# Side-chain substitutions in a nanobody against a UPF0033 domain-containing protein

Target, a UPF0033 domain-containing protein or one domain of it: MSQEQQMDETADRQLDITAETCPMTFVRTRLALDRMQPGEVLQVLMKGEEPRRNVPRTATEQGHTVLEMVELPEGLTRLRLRKGPA

Starting nanobody: QVQLVESGGGLVQAGGSLRLSCAASGSISSILLTGWYRQAPGKQRELVAAIGFIYSKTYADSVKGRFTISRGNAKNTVYLQMNSLSVEDTAVYYCAAALAFLLENIRRAEFYDYWGQGTQVTVSS

Here is the predicted structure of the unmutated complex.
Amino acid sequence: MSQEQQMDETADRQLDITAETCPMTFVRTRLALDRMQPGEVLQVLMKGEEPRRNVPRTATEQGHTVLEMVELPEGLTRLRLRKGPA
Amino acid sequence: QVQLVESGGGLVQAGGSLRLSCAASGSISSILLTGWYRQAPGKQRELVAAIGFIYSKTYADSVKGRFTISRGNAKNTVYLQMNSLSVEDTAVYYCAAALAFLLENIRRAEFYDYWGQGTQVTVSS
């Protein structure tokens, strides 16, 4: 029995769009997901109300799954997405 | 701060229908998950249905096909349409809201940050 059950889950890829504004928040997220395989997890760090509303919505419209969305200090939001089937 | 007020409970005959409403006020733009829970006398509080900010829906197995969760056009209200009610559905129904979304925690009452005072649903045979 390993120590793995006490460790935090990690994402397969990470994306920081905290310096971006629409449409680049969407564009960069789409490009990251396009390079991933179904079932892989993307963690996105973003800032502001627009990406918080639109990034998870557009990802879901494209067939991906929101696993987690939480607010962090200083206006940041962490989003975890699972790449959907092709 | 978020406040939740349930309405629509009451007495109904078996086979009947009721629609519950959950009206949210305060910082409602921060709500990412809204759920309906129920608690019958002597039982643990259990999830009935939940709706996420992206309109993802989750149902307890015991209510699938009979109950429907939905969000009103005004974003402050969540509904639970309950059809084909039976005496086993008798309980106090609570609205709950969470400020985070974790798919694995939708069914965990401890995950929800805010709760209403409940509305009684009684199904007579």
């Amino acid at each position: 029995m390993s120590q793995e059950q006490q460790m935090d889950e990690t994402a397969d890829r990470q994306l920081d769009i905290t310096a971006e504004t629409c449409p680049m928040t969407f564009v960069r997220t789409r490009l990251a997901l396009d390079r991933m395989q179904p079932g892989e997890v993307l963690q996105v760090l973003m800032k502001g109300e627009e990406p918080r509303r639109n990034v998870p919505r557009t990802a879901t419209e494209q067939g991906h799954t929101v696993l987690e969305m939480v607010e962090l200090p200083e206006g940041l939001t962490r989003l975890r997405l699972r790449k959907g089937p092709a | 701060q978020v406040q939740l007020v349930e309405s629509g409970g009451g007495l109904v005959q078996a086979g009947g229908s009721l629609r519950l409403s959950c009206a949210a006020s305060g910082s409602i733009s921060s709500i990412l998950l809204t759920g309906w829970y129920r608690q019958a006398p002597g039982k643990q509080r259990e999830l009935v249905a939940a709706i996420g900010f992206i309109y993802s829906k989750t149902y307890a197995d015991s209510v699938k096909g009979r109950f429907t969760i939905s969000r009103g056009n005004a974003k402050n209200t969540v509904y639970l349409q309950m059809n084909s009610l039976s005496v086993e559905d008798t309980a106090v129904y609570y609205c709950a809201a969470a400020l985070a979304f974790l798919l694995e925690n939708i069914r965990r009452a401890e995950f929800y940050d805010y709760w209403g005072q409940g509305t009684q649903v009684t199904v007579s045979s």

The site combines a target strand, including V66 through V70, with a neighboring helical surface around P56. The nanobody approaches with L32 from CDR1, F53 and I54 from CDR2, and A100 through L103 from CDR3. Backbone hydrogen bonds join binder F101 to target M69 and binder L103 to target L67. Numbering is sequential along each chain and follows no antibody scheme.

All structures and binding effects here come from computation rather than experiment. Each mutant is compared with the parent sequence, meaning the best design so far.

## F to M at position 101

Binder F101 rests against target V66 and L67 while its backbone bonds to M69. What happens with methionine here?

Prediction: The substitution is expected to hurt greatly, and no reliable bound arrangement emerges. Methionine is hydrophobic, but its flexible chain may cover the strand less well than a flat ring.

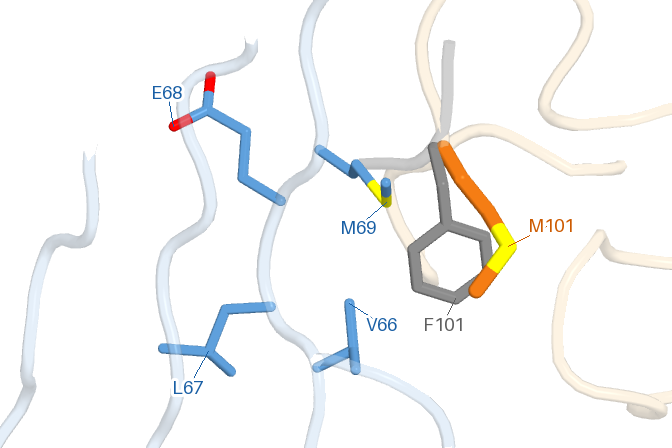
F to M at position 101, with the old side chain in gray, the new one in orange and target V66 through M69 in blue. These views use one predicted model apiece and draw its polar contacts as dashes; the description keeps to bonds found in a majority of the models.

## F to L at position 101

Can leucine stand in for binder F101 against target V66 and L67?

Prediction: Leucine is expected to hurt, leaving the nanobody's placement uncertain. Hydrophobic character alone seems insufficient here.

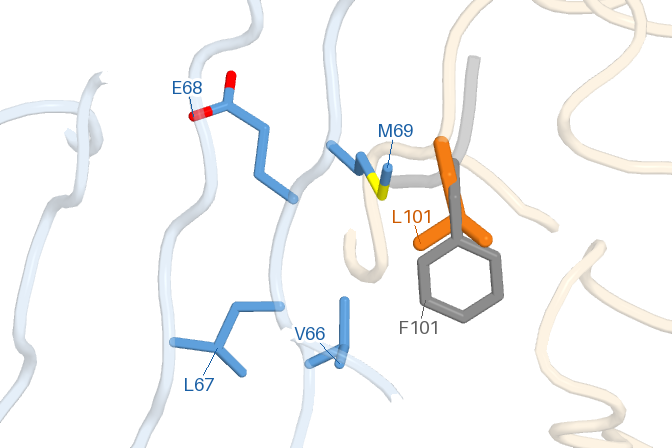
F to L at position 101, beside target V66 through M69.

## A to L at position 100

Binder A100 touches target V70. How does the larger leucine fare?

Prediction: This mutant is expected to hurt binding, and its contacts cannot be assigned with confidence. A branched side chain may fit awkwardly beside V70.

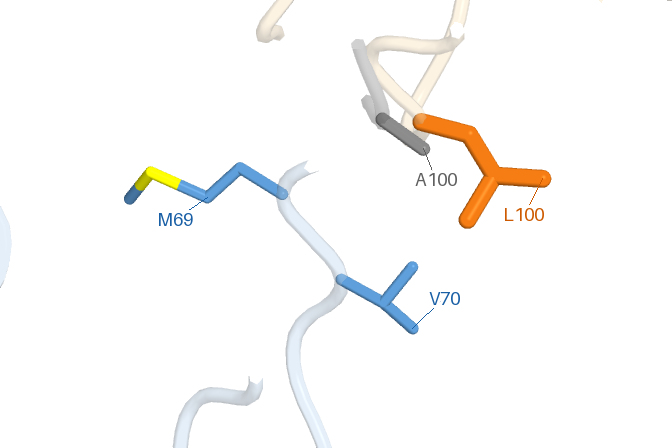
A to L at position 100, near target M69 and V70.

## F to Y at position 53

Binder F53 spans helix and strand, touching target P56, V66 and M69. What does tyrosine's added hydroxyl do?

Prediction: It is expected to hurt, with no dependable model of the complex. The ring remains, so the cost may come from crowding or from burying a polar group among nonpolar residues.

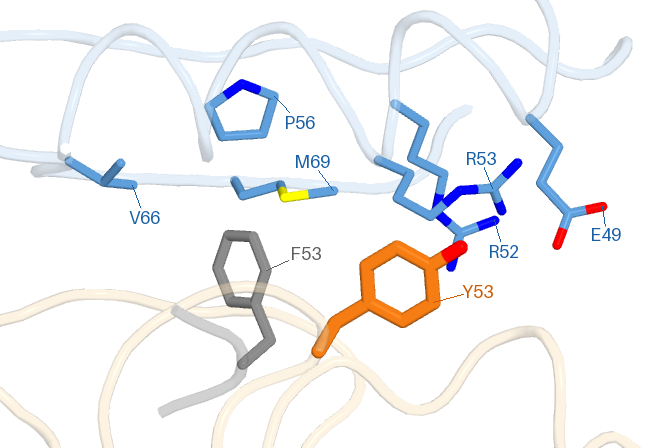
F to Y at position 53, among target E49, R52, R53, P56, V66 and M69.

## F to M at position 53

How does methionine compare with binder F53 against target P56, V66 and M69?

Prediction: Methionine is expected to hurt severely, and the binding geometry is unresolved. A thin, flexible chain probably bridges this patch less well than a rigid ring.

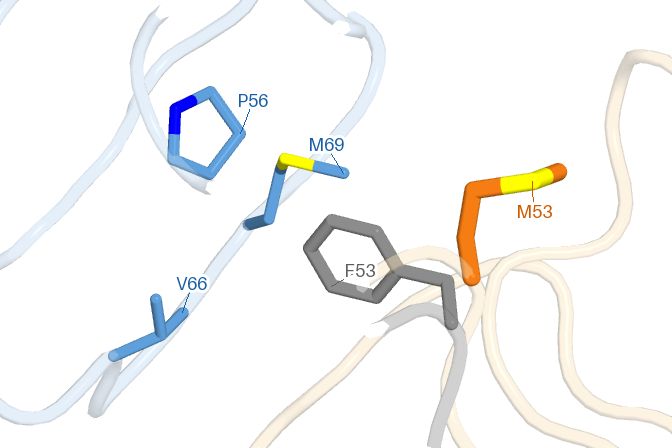
F to M at position 53, with target P56, V66 and M69.

## A to R at position 100

Binder A100 offers target V70 only a methyl side chain. What changes with arginine?

Prediction: Arginine is expected to help, and this mutant becomes the parent sequence. R100 still touches V70. Its unbranched stem may fit where leucine does not, and its charge may suit the acidic residues along this strand, although no salt bridge is seen.

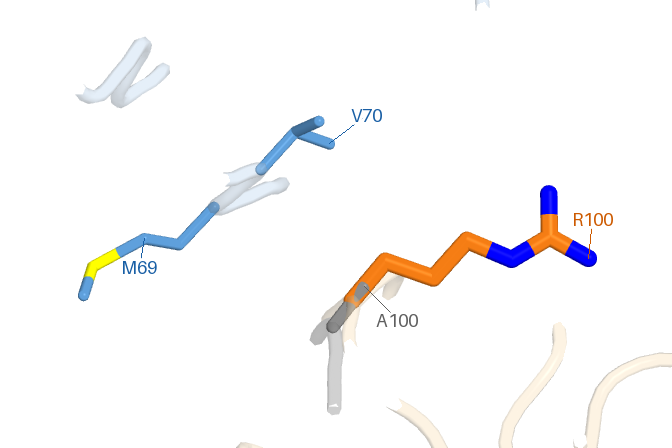
A to R at position 100, near target M69 and V70.

## F to L at position 101, alongside R100

With R100 next door, what follows when leucine replaces binder F101 over target V66 and L67?

Prediction: The substitution is expected to hurt greatly, and no trustworthy placement results. Arginine apparently cannot compensate for the missing ring.

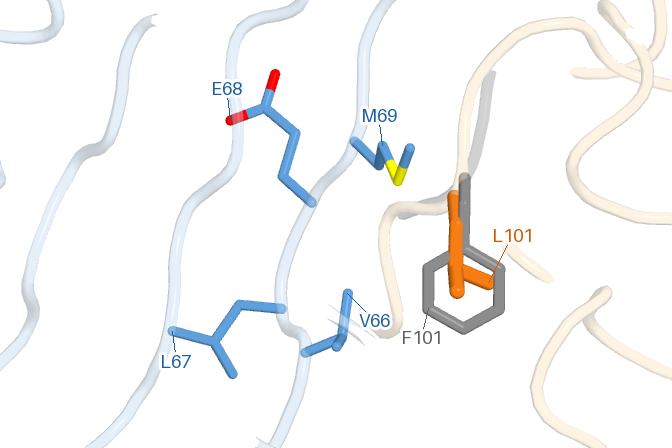
F to L at position 101, shown with target V66 through M69.

## F to V at position 101

Valine is common in strands. Does it suit the place of binder F101, against target V66 and L67?

Prediction: Valine is expected to hurt badly, leaving the contacts uncertain. It is probably too short to cover the same surface.

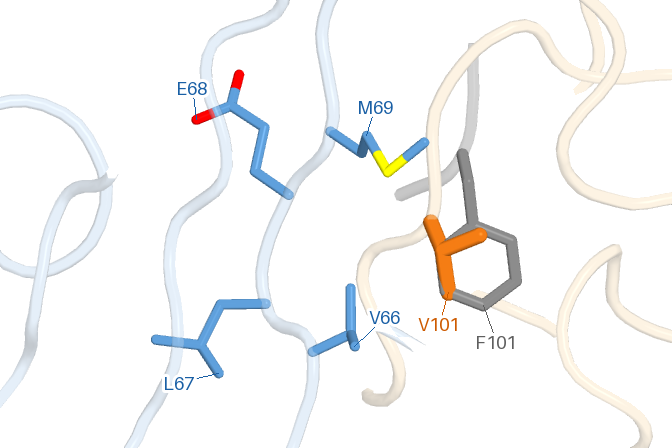
F to V at position 101, beside target V66 through M69.

## F to L at position 53

Binder F53 meets nonpolar target residues P56, V66 and M69. What if leucine takes its place?

Prediction: This is expected to hurt greatly, and the complex cannot be modelled reliably. As with methionine, the likely loss is the ring's breadth and shape.

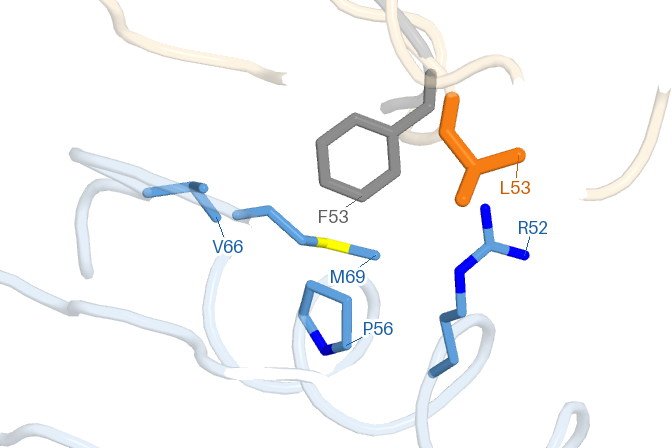
F to L at position 53, among target R52, P56, V66 and M69.

## F to I at position 101

Isoleucine is one carbon larger than valine. Can it take over from binder F101 at target V66 and L67?

Prediction: Isoleucine is expected to hurt severely, with no clear bound arrangement. The extra carbon seems a poor substitute for an aromatic face.

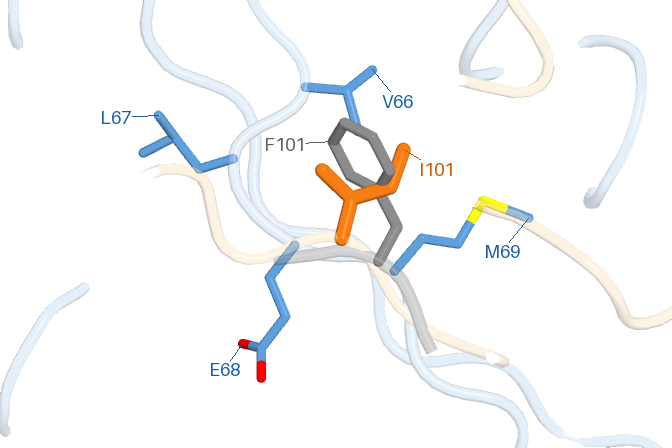
F to I at position 101, beside target V66 through M69.

## L to I at position 32

Binder L32 leans on target M69. What is the effect of its isomer, isoleucine?

Prediction: Even this small substitution is expected to hurt greatly, and the new contacts are uncertain. Branching closer to the backbone may spoil the fit against M69 or alter the loop.

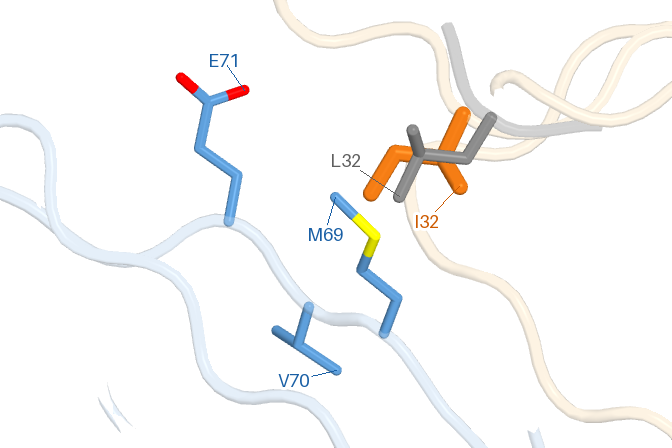
L to I at position 32, near target M69, V70 and E71.

## N to A at position 105

Binder N105, in CDR3, makes no consistent contact with the target. Does alanine make a difference?

Prediction: Alanine is expected to help greatly, and it joins R100 in the parent sequence. A105 also lacks a lasting target contact, so contacts do not explain the gain. An effect on loop shape is one possibility.

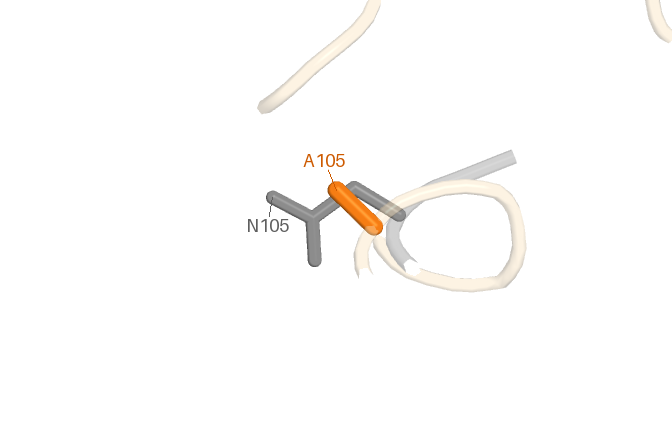
N to A at position 105, with no target residue close enough to draw.

## L to D at position 32

What happens when binder L32, which touches target M69, becomes the negatively charged aspartate?

Prediction: Aspartate is expected to hurt badly, and the nanobody has no reliable placement. Together with the isoleucine result, this suggests that the position needs both nonpolar character and a particular shape.

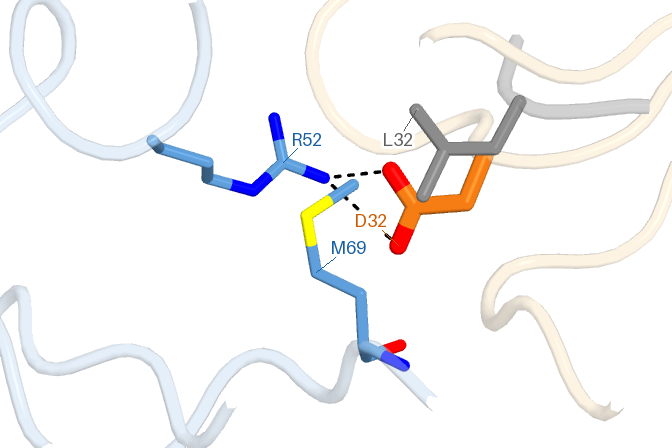
L to D at position 32, near target R52 and M69.

## Y to D at position 55

Binder Y55, in CDR2, has no persistent partner on the target. How does aspartate fare here?

Prediction: The substitution is expected to help, so the parent sequence now carries D55, R100 and A105. D55 gains no regular contact that would explain this. Longer-range attraction to the target's helical arginines is conceivable.

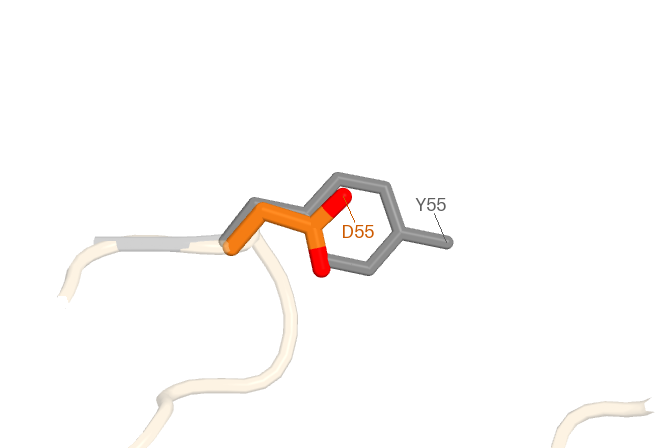
Y to D at position 55, with no target residue close enough to draw.

## F to I at position 101, alongside D55, R100 and A105

Binder F101 still lies against target V66 and L67 and bonds to the M69 backbone. What does isoleucine do in this setting?

Prediction: It is expected to hurt greatly. I101 keeps the backbone hydrogen bond and touches M69, but loses V66 and L67. Elsewhere, binder F53 trades target P56 and V66 for R52 and R53, binder I54 loses V66, and binder R100 picks up a V70 contact that the current parent lacks. The F101 ring thus appears to help seat both CDR2 and CDR3, which the backbone bond cannot ensure alone.

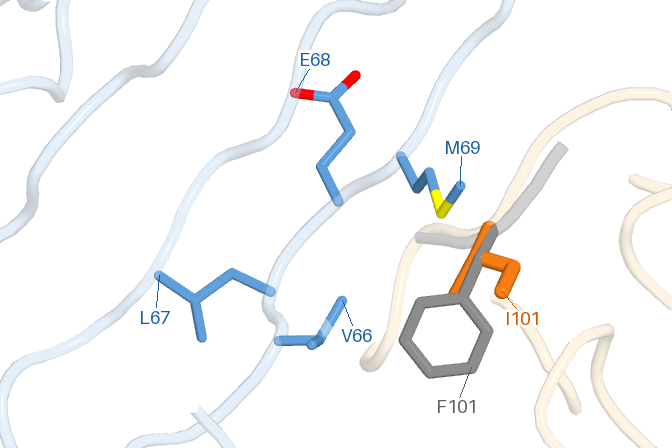
F to I at position 101, shown with target V66 through M69.

## F to V at position 53

Binder F53 reaches target P56, V66 and M69. How does the compact valine compare?

Prediction: Valine is expected to hurt. V53 retains V66 and M69 but loses P56, while binder I54 leaves target V66 and gains R57. The shorter side chain probably cannot span strand and helix together.

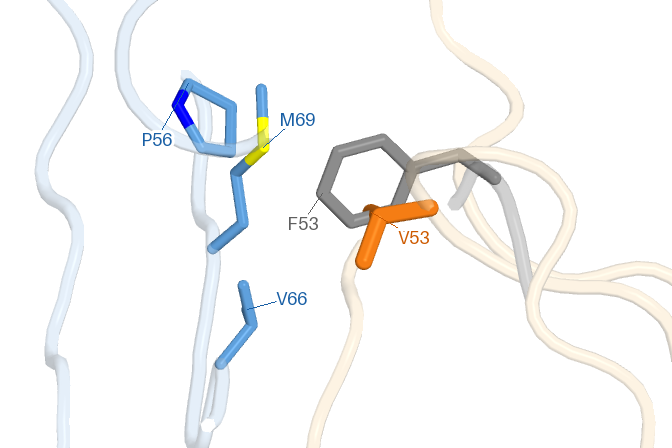
F to V at position 53, with target P56, V66 and M69.

## I to Y at position 54

In the parent sequence, binder I54 touches target T60 and V66. What does tyrosine bring?

Prediction: This mutant is expected to hurt binding. Y54 touches the same residues, so the contacts leave the result unexplained, though a bulky ring may fit less comfortably.

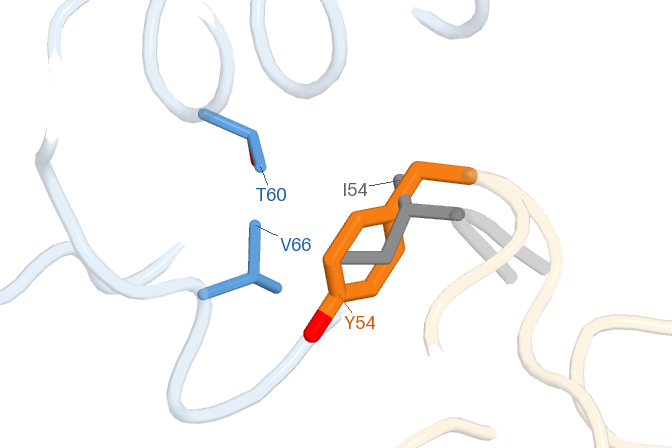
I to Y at position 54, beside target T60 and V66.

## The best design and what this target wants

The best design combines Y to D at position 55, A to R at position 100 and N to A at position 105. Together they are expected to help binding greatly relative to the start, and the interface is modelled with confidence.

Final nanobody: QVQLVESGGGLVQAGGSLRLSCAASGSISSILLTGWYRQAPGKQRELVAAIGFIDSKTYADSVKGRFTISRGNAKNTVYLQMNSLSVEDTAVYYCAAALRFLLEAIRRAEFYDYWGQGTQVTVSS

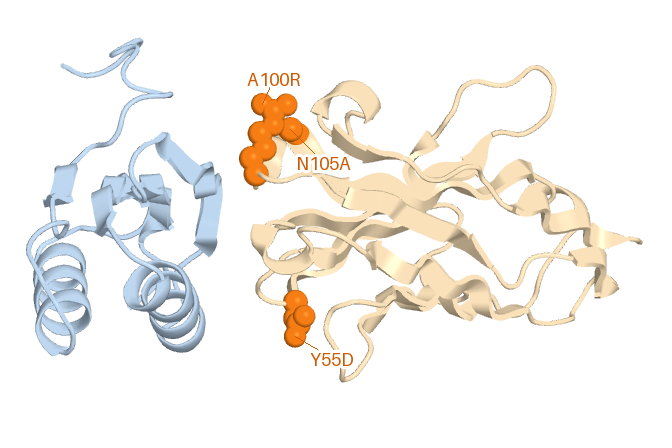
The final complex, with the target in pale blue, the binder in pale orange and the substituted side chains D55, R100 and A105 as orange spheres.

The predictions favor a binder that pairs its backbone with the target strand and covers the adjoining nonpolar surface with closely fitting side chains. Binder F101 and L103 supply the backbone bonds to target M69 and L67, while binder L102 rests against target E68. Phenylalanine is preferred at binder position 101, over target V66 and L67, and at position 53, across target P56, V66 and M69. Leucine is favored at position 32 against target M69, and isoleucine at position 54 against target T60 and V66.

Around this core, the predictions favor binder D55, R100 and A105, although none holds a consistent target contact in the final model. Binder framework residue K75 lies near the like-charged target R53, a possible repulsion that no mutant tests.

The substitutions predicted to be worth avoiding are nonaromatic hydrophobic replacements for either phenylalanine, tyrosine at position 53 or 54, isoleucine or aspartate at position 32, and leucine at position 100. At the core of this interface, side-chain shape appears to matter as well as hydrophobicity.